The target was a clan AA aspartic protease from a Bacteroidota bacterium: MFSKRTSINIQMLTIEDDGLHLIVDSEVNGKPCRLLIDTGASRTVFDQNRIFIFIKEGELEQHDKLSTGLGTDSMPTSSTSLSNFNIGELKIENFHAILLDLSHVNASYEKMGYSQIDGVLGSDVLNEYNAIIDYKKRKITLSKKKKK

The starting binder was a nanobody, numbered here sequentially along the chain: DVQLVESGGGLVQAGGSLRVSCAASGRTFSIDAMGWFRQAPGKEREFVAAILMILRNTYYADSVKGRFTISRDSAKNTVYLQMNSLKPEDTAVYYCAARDDFDVETLARADGYDYWGQGTQVTVSS

A model of the two together, with the target as the first chain:
């Protein structure tokens, strides 16, 4: 079975004391979305401070083990469903997005004169779509896994 | 691999302050989160605080919120735990831990951490 591929330009930014950050442009619910590529992030996350660019206020879900009476083994999180999440020609419908405060990262970007990011593209997407990050060509290539 | 060395433990009076440090060495470029756990005699090891290395978000156990602050040295692979308003109940061996990834939902779980230090004793007297 063939897999469709999409290659997208990545922007490489030098961040003081953090080294090289890789940025890919995407689209969420028809609006431009900038994502930091982070292979160390197990989950793709979006900035809780900027998420209402893409969704309505009633679309948040709070995940808090303490509010359910369970122990403190899990950290509180917020989430939402993104109807459309597009990266190049890859189209993801109804993506379950974790929300995180990215204000610290965005403060560093603002200090350097860079545009802010809306989220972090993590290993959940990168692994699912067989990501290849090509530093020489400054591209990320995504493809669907073959059906078996 | 990655080695973690804690320092700065000691004896302090209740209400006092103490700062412990954790220096990471080795293959530190792969570390995406670091945290502090503590273990009092006869108790299970419990989560204290964590910091994401790139994103710099911080997380705290409810028992230490407002009193403890985790931070990192941007020029070194060193994290700190500033402990203020110390109580006798804070007496424990404090362990530094590191992990190669982060998953916000599991940051408080000890089994999510790949590397551990030997611990530093903090004793808070009345």

All structures and binding effects described here came from computation, and none was measured.

In the first round, with Tyr59Leu + Asp103Gln in place, predicted binding fell. The binder's Tyr59, in CDR2, had rested against target Met75, while Asp103, in CDR3, had only grazed target Ser42 and Arg43. The variant could not be placed reliably on the target, and neither substitution could be singled out as the cause. The starting nanobody remained the working design.

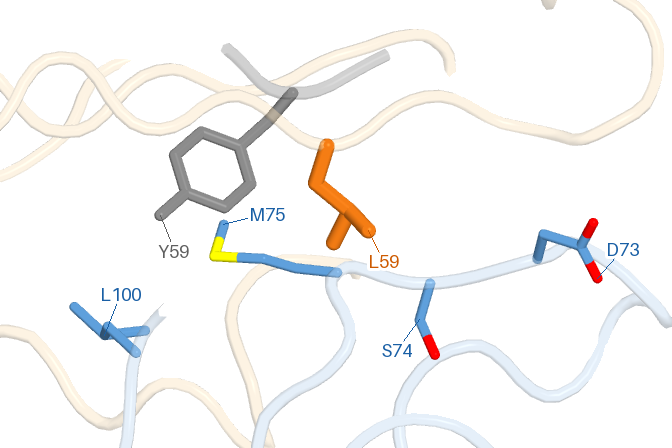
Tyr59Leu is shown with the old side chain in gray, the new one in orange, and target Asp73, Ser74, Met75 and Leu100 in blue. The close-ups each come from a single predicted structure, whose polar contacts are dashed; some don't hold up in repeat predictions, and the text doesn't count them.

For Val104Met, in round two, the computed change in binding was a decrease. This CDR3 valine had sat against target Thr77 and Leu100. A longer, more flexible methionine may have fitted poorly where a compact branched side chain had been, but there was no trustworthy model of the complex to check this against. Valine stayed.

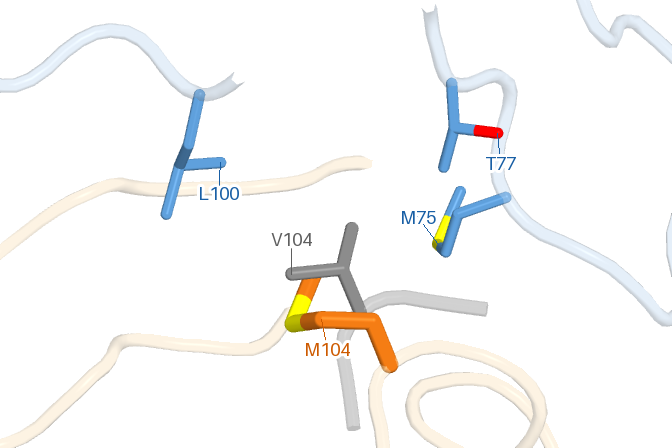
Val104Met is overlaid on the earlier design's pose, beside target Met75, Thr77 and Leu100.

The third round's mutant, Leu55Val + Asp101Ser, had greatly diminished predicted binding. In CDR2, Leu55 had lain on a hydrophobic patch formed by target Leu102, Val105 and Val120, and in CDR3, Asp101 had hydrogen-bonded to target Ser42. Shortening these side chains could have weakened either contact, although the variant's binding mode was uncertain. Both substitutions were dropped.

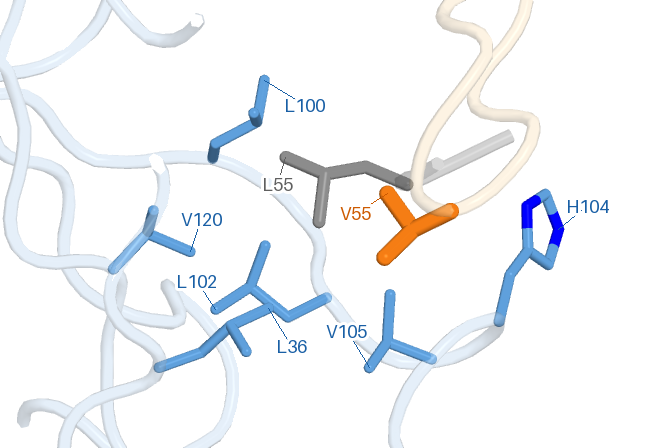
Leu55Val is overlaid on the earlier pose, among target Leu36, Leu100, Leu102, His104, Val105 and Val120.

Round four examined Arg109Tyr, and the modelled result was rough parity with the working design. The CDR3 arginine had leaned on target Asp73, whereas the tyrosine lay against target Ser67 and Thr68. Meanwhile, binder Asp101 lost its hydrogen bond to target Ser42, and binder Val104 came away from target Thr77. Gains and losses perhaps cancelled, and arginine was retained.

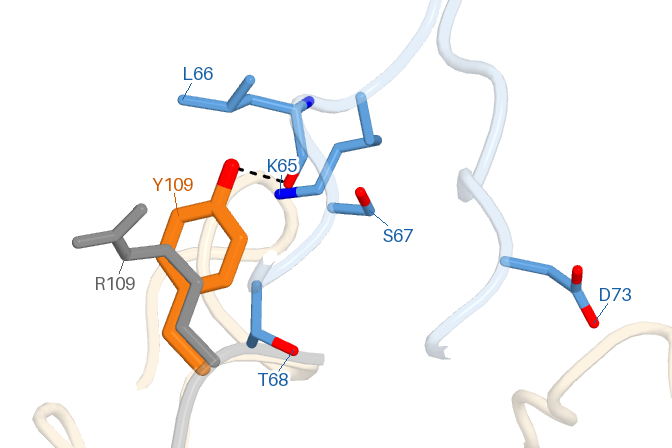
Arg109Tyr is shown with target Lys65, Leu66, Ser67, Thr68 and Asp73.

In round five, Arg56Tyr + Arg109Asn on the binder sent predicted binding down. Arg56, in CDR2, had formed a salt bridge with target Asp18 and touched target His104, while binder Arg109 had met target Asp73. Removing positive charges beside these aspartates was a plausible cost, but no dependable pose emerged to confirm it. The pair was discarded.

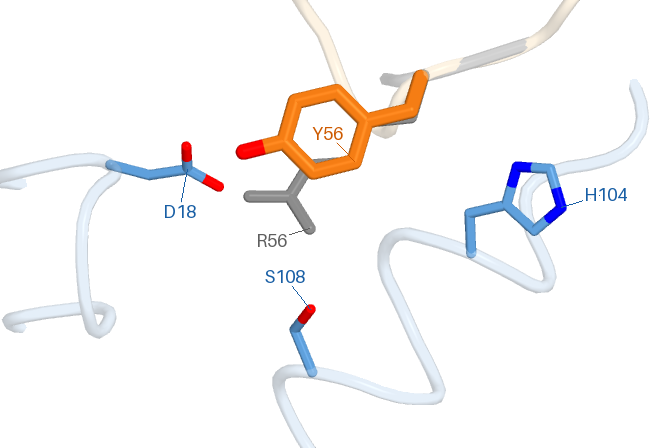
Arg56Tyr is superimposed on the earlier pose, near target Asp18, His104 and Ser108.

Judged against the working design, Tyr59Leu + Phe102Tyr improved computed binding in round six. Phe102, in CDR3, had packed against target Gly40 and Ala41, with its backbone hydrogen-bonded to target Gly40 and Ser42. Tyrosine, which differs only by a hydroxyl, kept all this and added a hydrogen bond to target Asp38. Leu59 preserved the contact with target Met75 and also met target Ser74. Elsewhere, binder Asn57 and the Leu55 backbone gained hydrogen bonds to target His104, while binder Asp101 lost its bond to target Ser42. The hydroxyl was an attractive explanation, but this round could not apportion the credit. Both substitutions entered the working design.

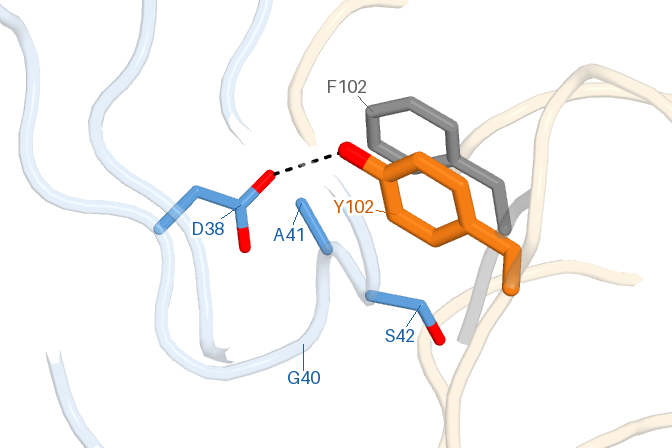
Phe102Tyr is shown with target Asp38, Gly40, Ala41 and Ser42.

With Asp32His in place in round seven, predicted binding rose sharply. The CDR1 aspartate had touched target Gly40 while holding its negative charge close to target Asp38. Histidine kept the contact without that charge, so relief of repulsion was the likely reason. The gain came even though the recently acquired contacts with target His104 disappeared. His32 was carried forward.

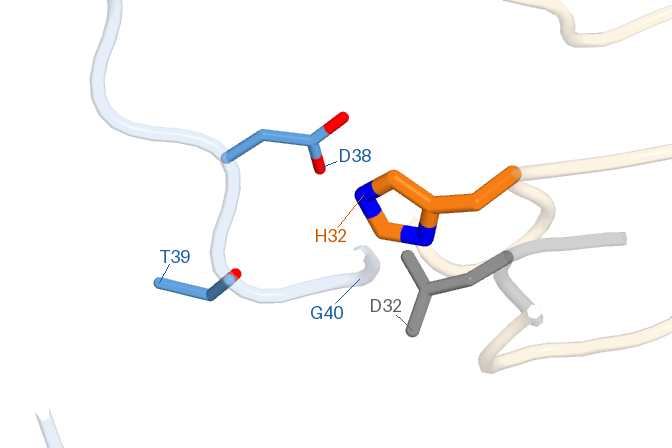
Asp32His appears beside target Asp38, Thr39 and Gly40.

For Leu55Val alone, in round eight, the modelled effect was a decrease in binding. Leucine had nestled against target Leu102, Val105 and Val120, but valine merely brushed target Leu36, His104, Val105 and Val120. Hydrophobicity alone was apparently insufficient, because the side chain also had to reach the patch. Leucine was kept.

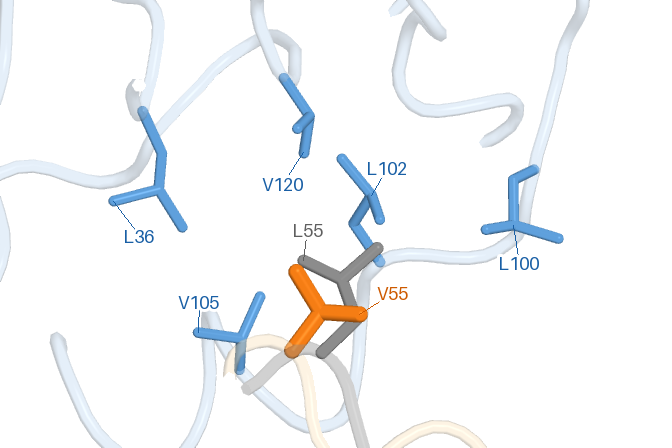
Leu55Val is shown among target Leu36, Leu100, Leu102, Val105 and Val120.

The ninth round's mutant, Arg56Leu + Asp103Trp, showed diminished binding in the prediction. Binder Arg56 had made a salt bridge with target Asp18 and a hydrogen bond to target Ser108. Leucine could make neither and only skimmed target His104 and Ser108. At binder position 103, tryptophan extended the aspartate's contact with target Ser42 to include Arg43. That packing seemingly did not repay the lost polar bonds, and neither substitution was adopted.

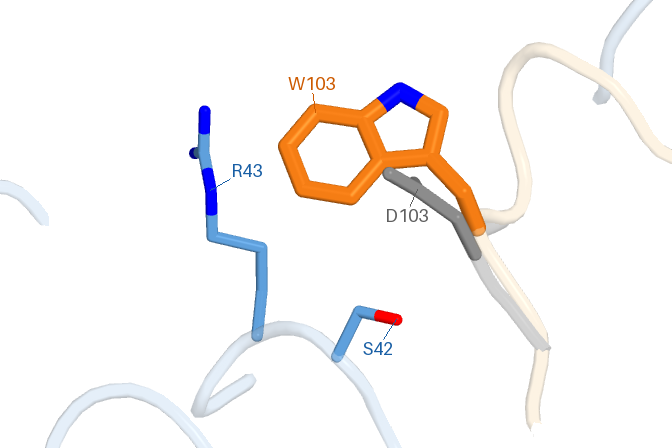
Asp103Trp appears with target Ser42 and Arg43.

Round ten examined Glu105Arg, and computed binding was about level with the working design. The CDR3 glutamate had formed a salt bridge with target Arg43, and the substitution put a positive charge beside it instead. A new salt bridge between framework Asp62 of the binder and target Lys65 may have compensated, or the original pairing may have been worth little. The working design was unchanged.

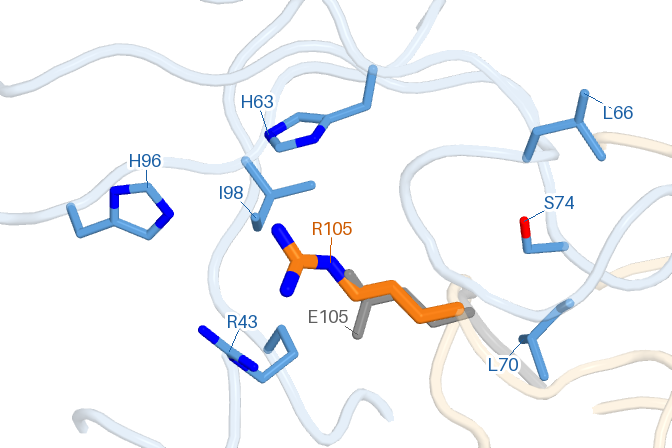
Glu105Arg is shown with target Arg43, His63, Leu66, Leu70, Ser74, His96 and Ile98.

In round eleven, Leu59Tyr + Tyr102Thr on the binder brought predicted binding down. The restored Tyr59 touched target Met75 but not target Ser74. Thr102 held only the backbone hydrogen bond with target Gly40, giving up the ring's packing and the bonds to target Asp38 and Ser42. Binder Leu52 and Asn57 also lost contact with target Met75, and Asn57 with target Leu100. Either substitution could have contributed, and both were set aside.

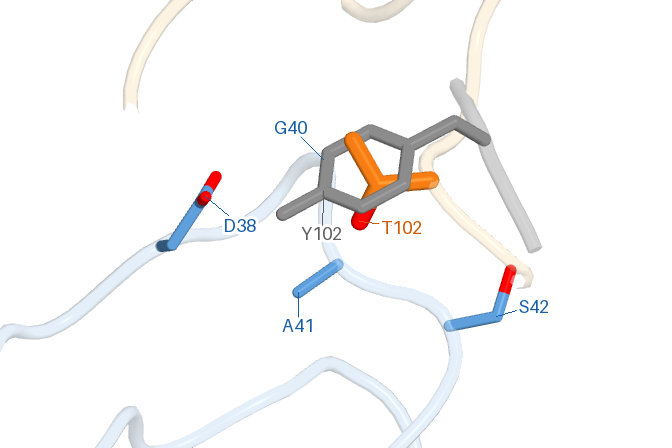
Tyr102Thr is drawn with target Asp38, Gly40, Ala41 and Ser42.

Judged against the working design, Tyr102Leu greatly weakened modelled binding in round twelve. Leucine retained the backbone hydrogen bonds and the contact with target Ala41, but no longer bonded to target Asp38 or packed against it and Gly40. Binder His32 picked up a hydrogen bond to that aspartate without rescuing the design. This suggested that the tyrosine side chain itself mattered, though the contacts did not explain why leucine fared worse than the threonine-containing pair. Tyr102 stayed.

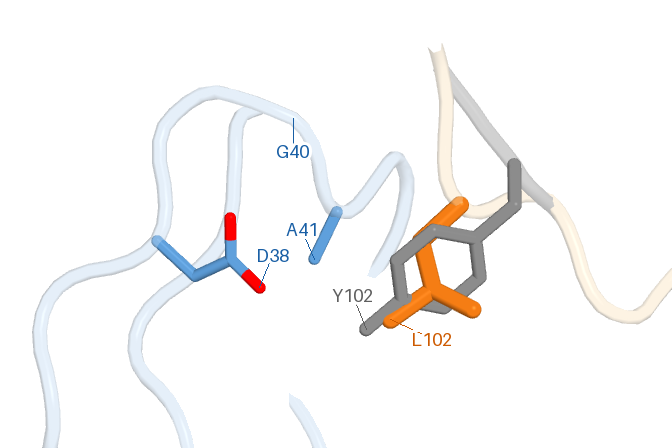
Tyr102Leu appears beside target Asp38, Gly40 and Ala41.

With Glu105Leu in place in round thirteen, predicted binding rose. Leucine packed against target Arg43, whose side chain offers an aliphatic stem as well as a charge, and binder Asp103 took over the salt bridge that the glutamate had made. The backbone of binder Val104 also gained a hydrogen bond to target Ser74. The loop thus appeared to add packing without sacrificing charge pairing. Leu105 joined the working design.

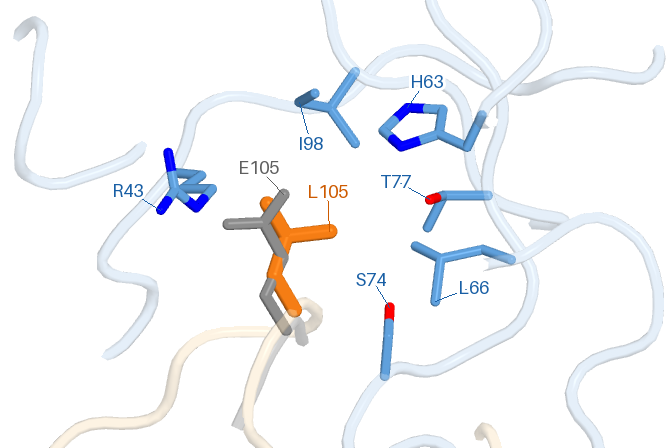
Glu105Leu is shown with target Arg43, His63, Leu66, Ser74, Thr77 and Ile98.

For Arg56Lys, in round fourteen, the computed change in binding was essentially none. Lysine formed the salt bridge with target Asp18 just as arginine had, suggesting that positive charge mattered more here than the group carrying it. The working design kept arginine.

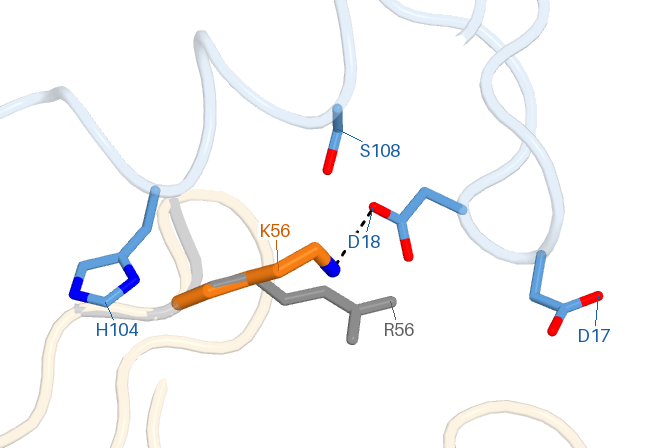
Arg56Lys is drawn near target Asp17, Asp18, His104 and Ser108.

The fifteenth round's mutant, Ile54Asn, had diminished predicted binding. This CDR2 isoleucine had made only glancing contact with target Asp18, His21, Leu36, Asp38 and Val105, and the polar asparagine brushed just the aspartates. Binder Arg56 lost its salt bridge to target Asp18, while binder Lys76 came against that residue and hydrogen-bonded to its backbone. Isoleucine may therefore have helped to position the loop, and it was retained.

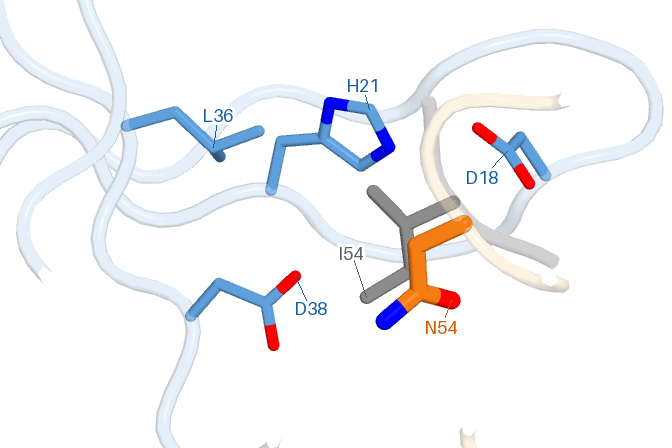
Ile54Asn appears among target Asp18, His21, Leu36 and Asp38.

Round sixteen examined Asp103Ser + Arg109Phe, and the result was a large loss of modelled binding. Binder Asp103 had lain against target Ser42 and Arg43 and paired with the latter's charge, while binder Arg109 had rested on target Asp73. Serine could not supply that salt bridge, and phenylalanine was probably a poor neighbour for a carboxylate. Without a credible pose these remained guesses, and the pair was rejected.

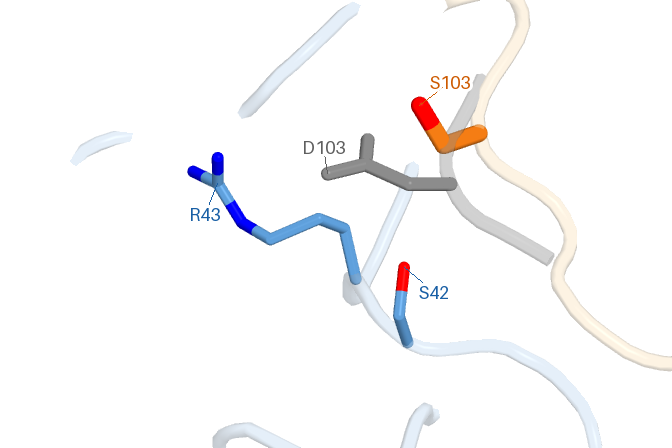
Asp103Ser is shown beside target Ser42 and Arg43.

The best design overall came from round thirteen and carried Asp32His + Tyr59Leu + Phe102Tyr + Glu105Leu. It was predicted to bind far better than the starting nanobody, with a confidently modelled interface.

Its sequence was: DVQLVESGGGLVQAGGSLRVSCAASGRTFSIHAMGWFRQAPGKEREFVAAILMILRNTLYADSVKGRFTISRDSAKNTVYLQMNSLKPEDTAVYYCAARDDYDVLTLARADGYDYWGQGTQVTVSS

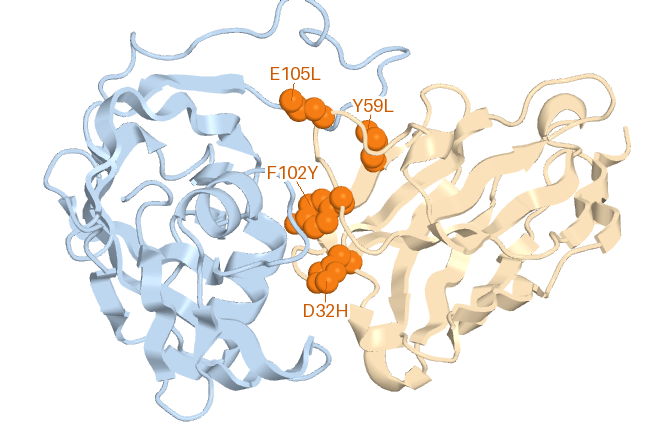
The whole final complex is shown with the target in pale blue, the binder in pale orange, and the side chains that differ from the start as orange spheres.

Taken together, the predictions favored a binder that complemented the target loop from Asp38 to Arg43. That meant tyrosine at binder position 102, offering a ring for packing and a hydroxyl for target Asp38, and histidine rather than an acidic residue at position 32. Target Arg43 was best served by leucine at binder position 105 alongside aspartate at 103. Further contacts came from the CDR3 backbone, which hydrogen-bonded along target Asp73 to Met75, and from binder Leu52, Asn57 and Leu59 around that methionine, although Leu59 was never tested alone.

In CDR2, the predictions favored a hydrophobic side chain with leucine's reach at 55, isoleucine over asparagine at 54, and either arginine or lysine at 56 to pair with target Asp18. They disfavored shortening binder Leu55, replacing Val104 with methionine, and removing the aromatic side chain at 102. Paired substitutions that took the charge from binder position 56 or 103 also consistently lowered predicted binding.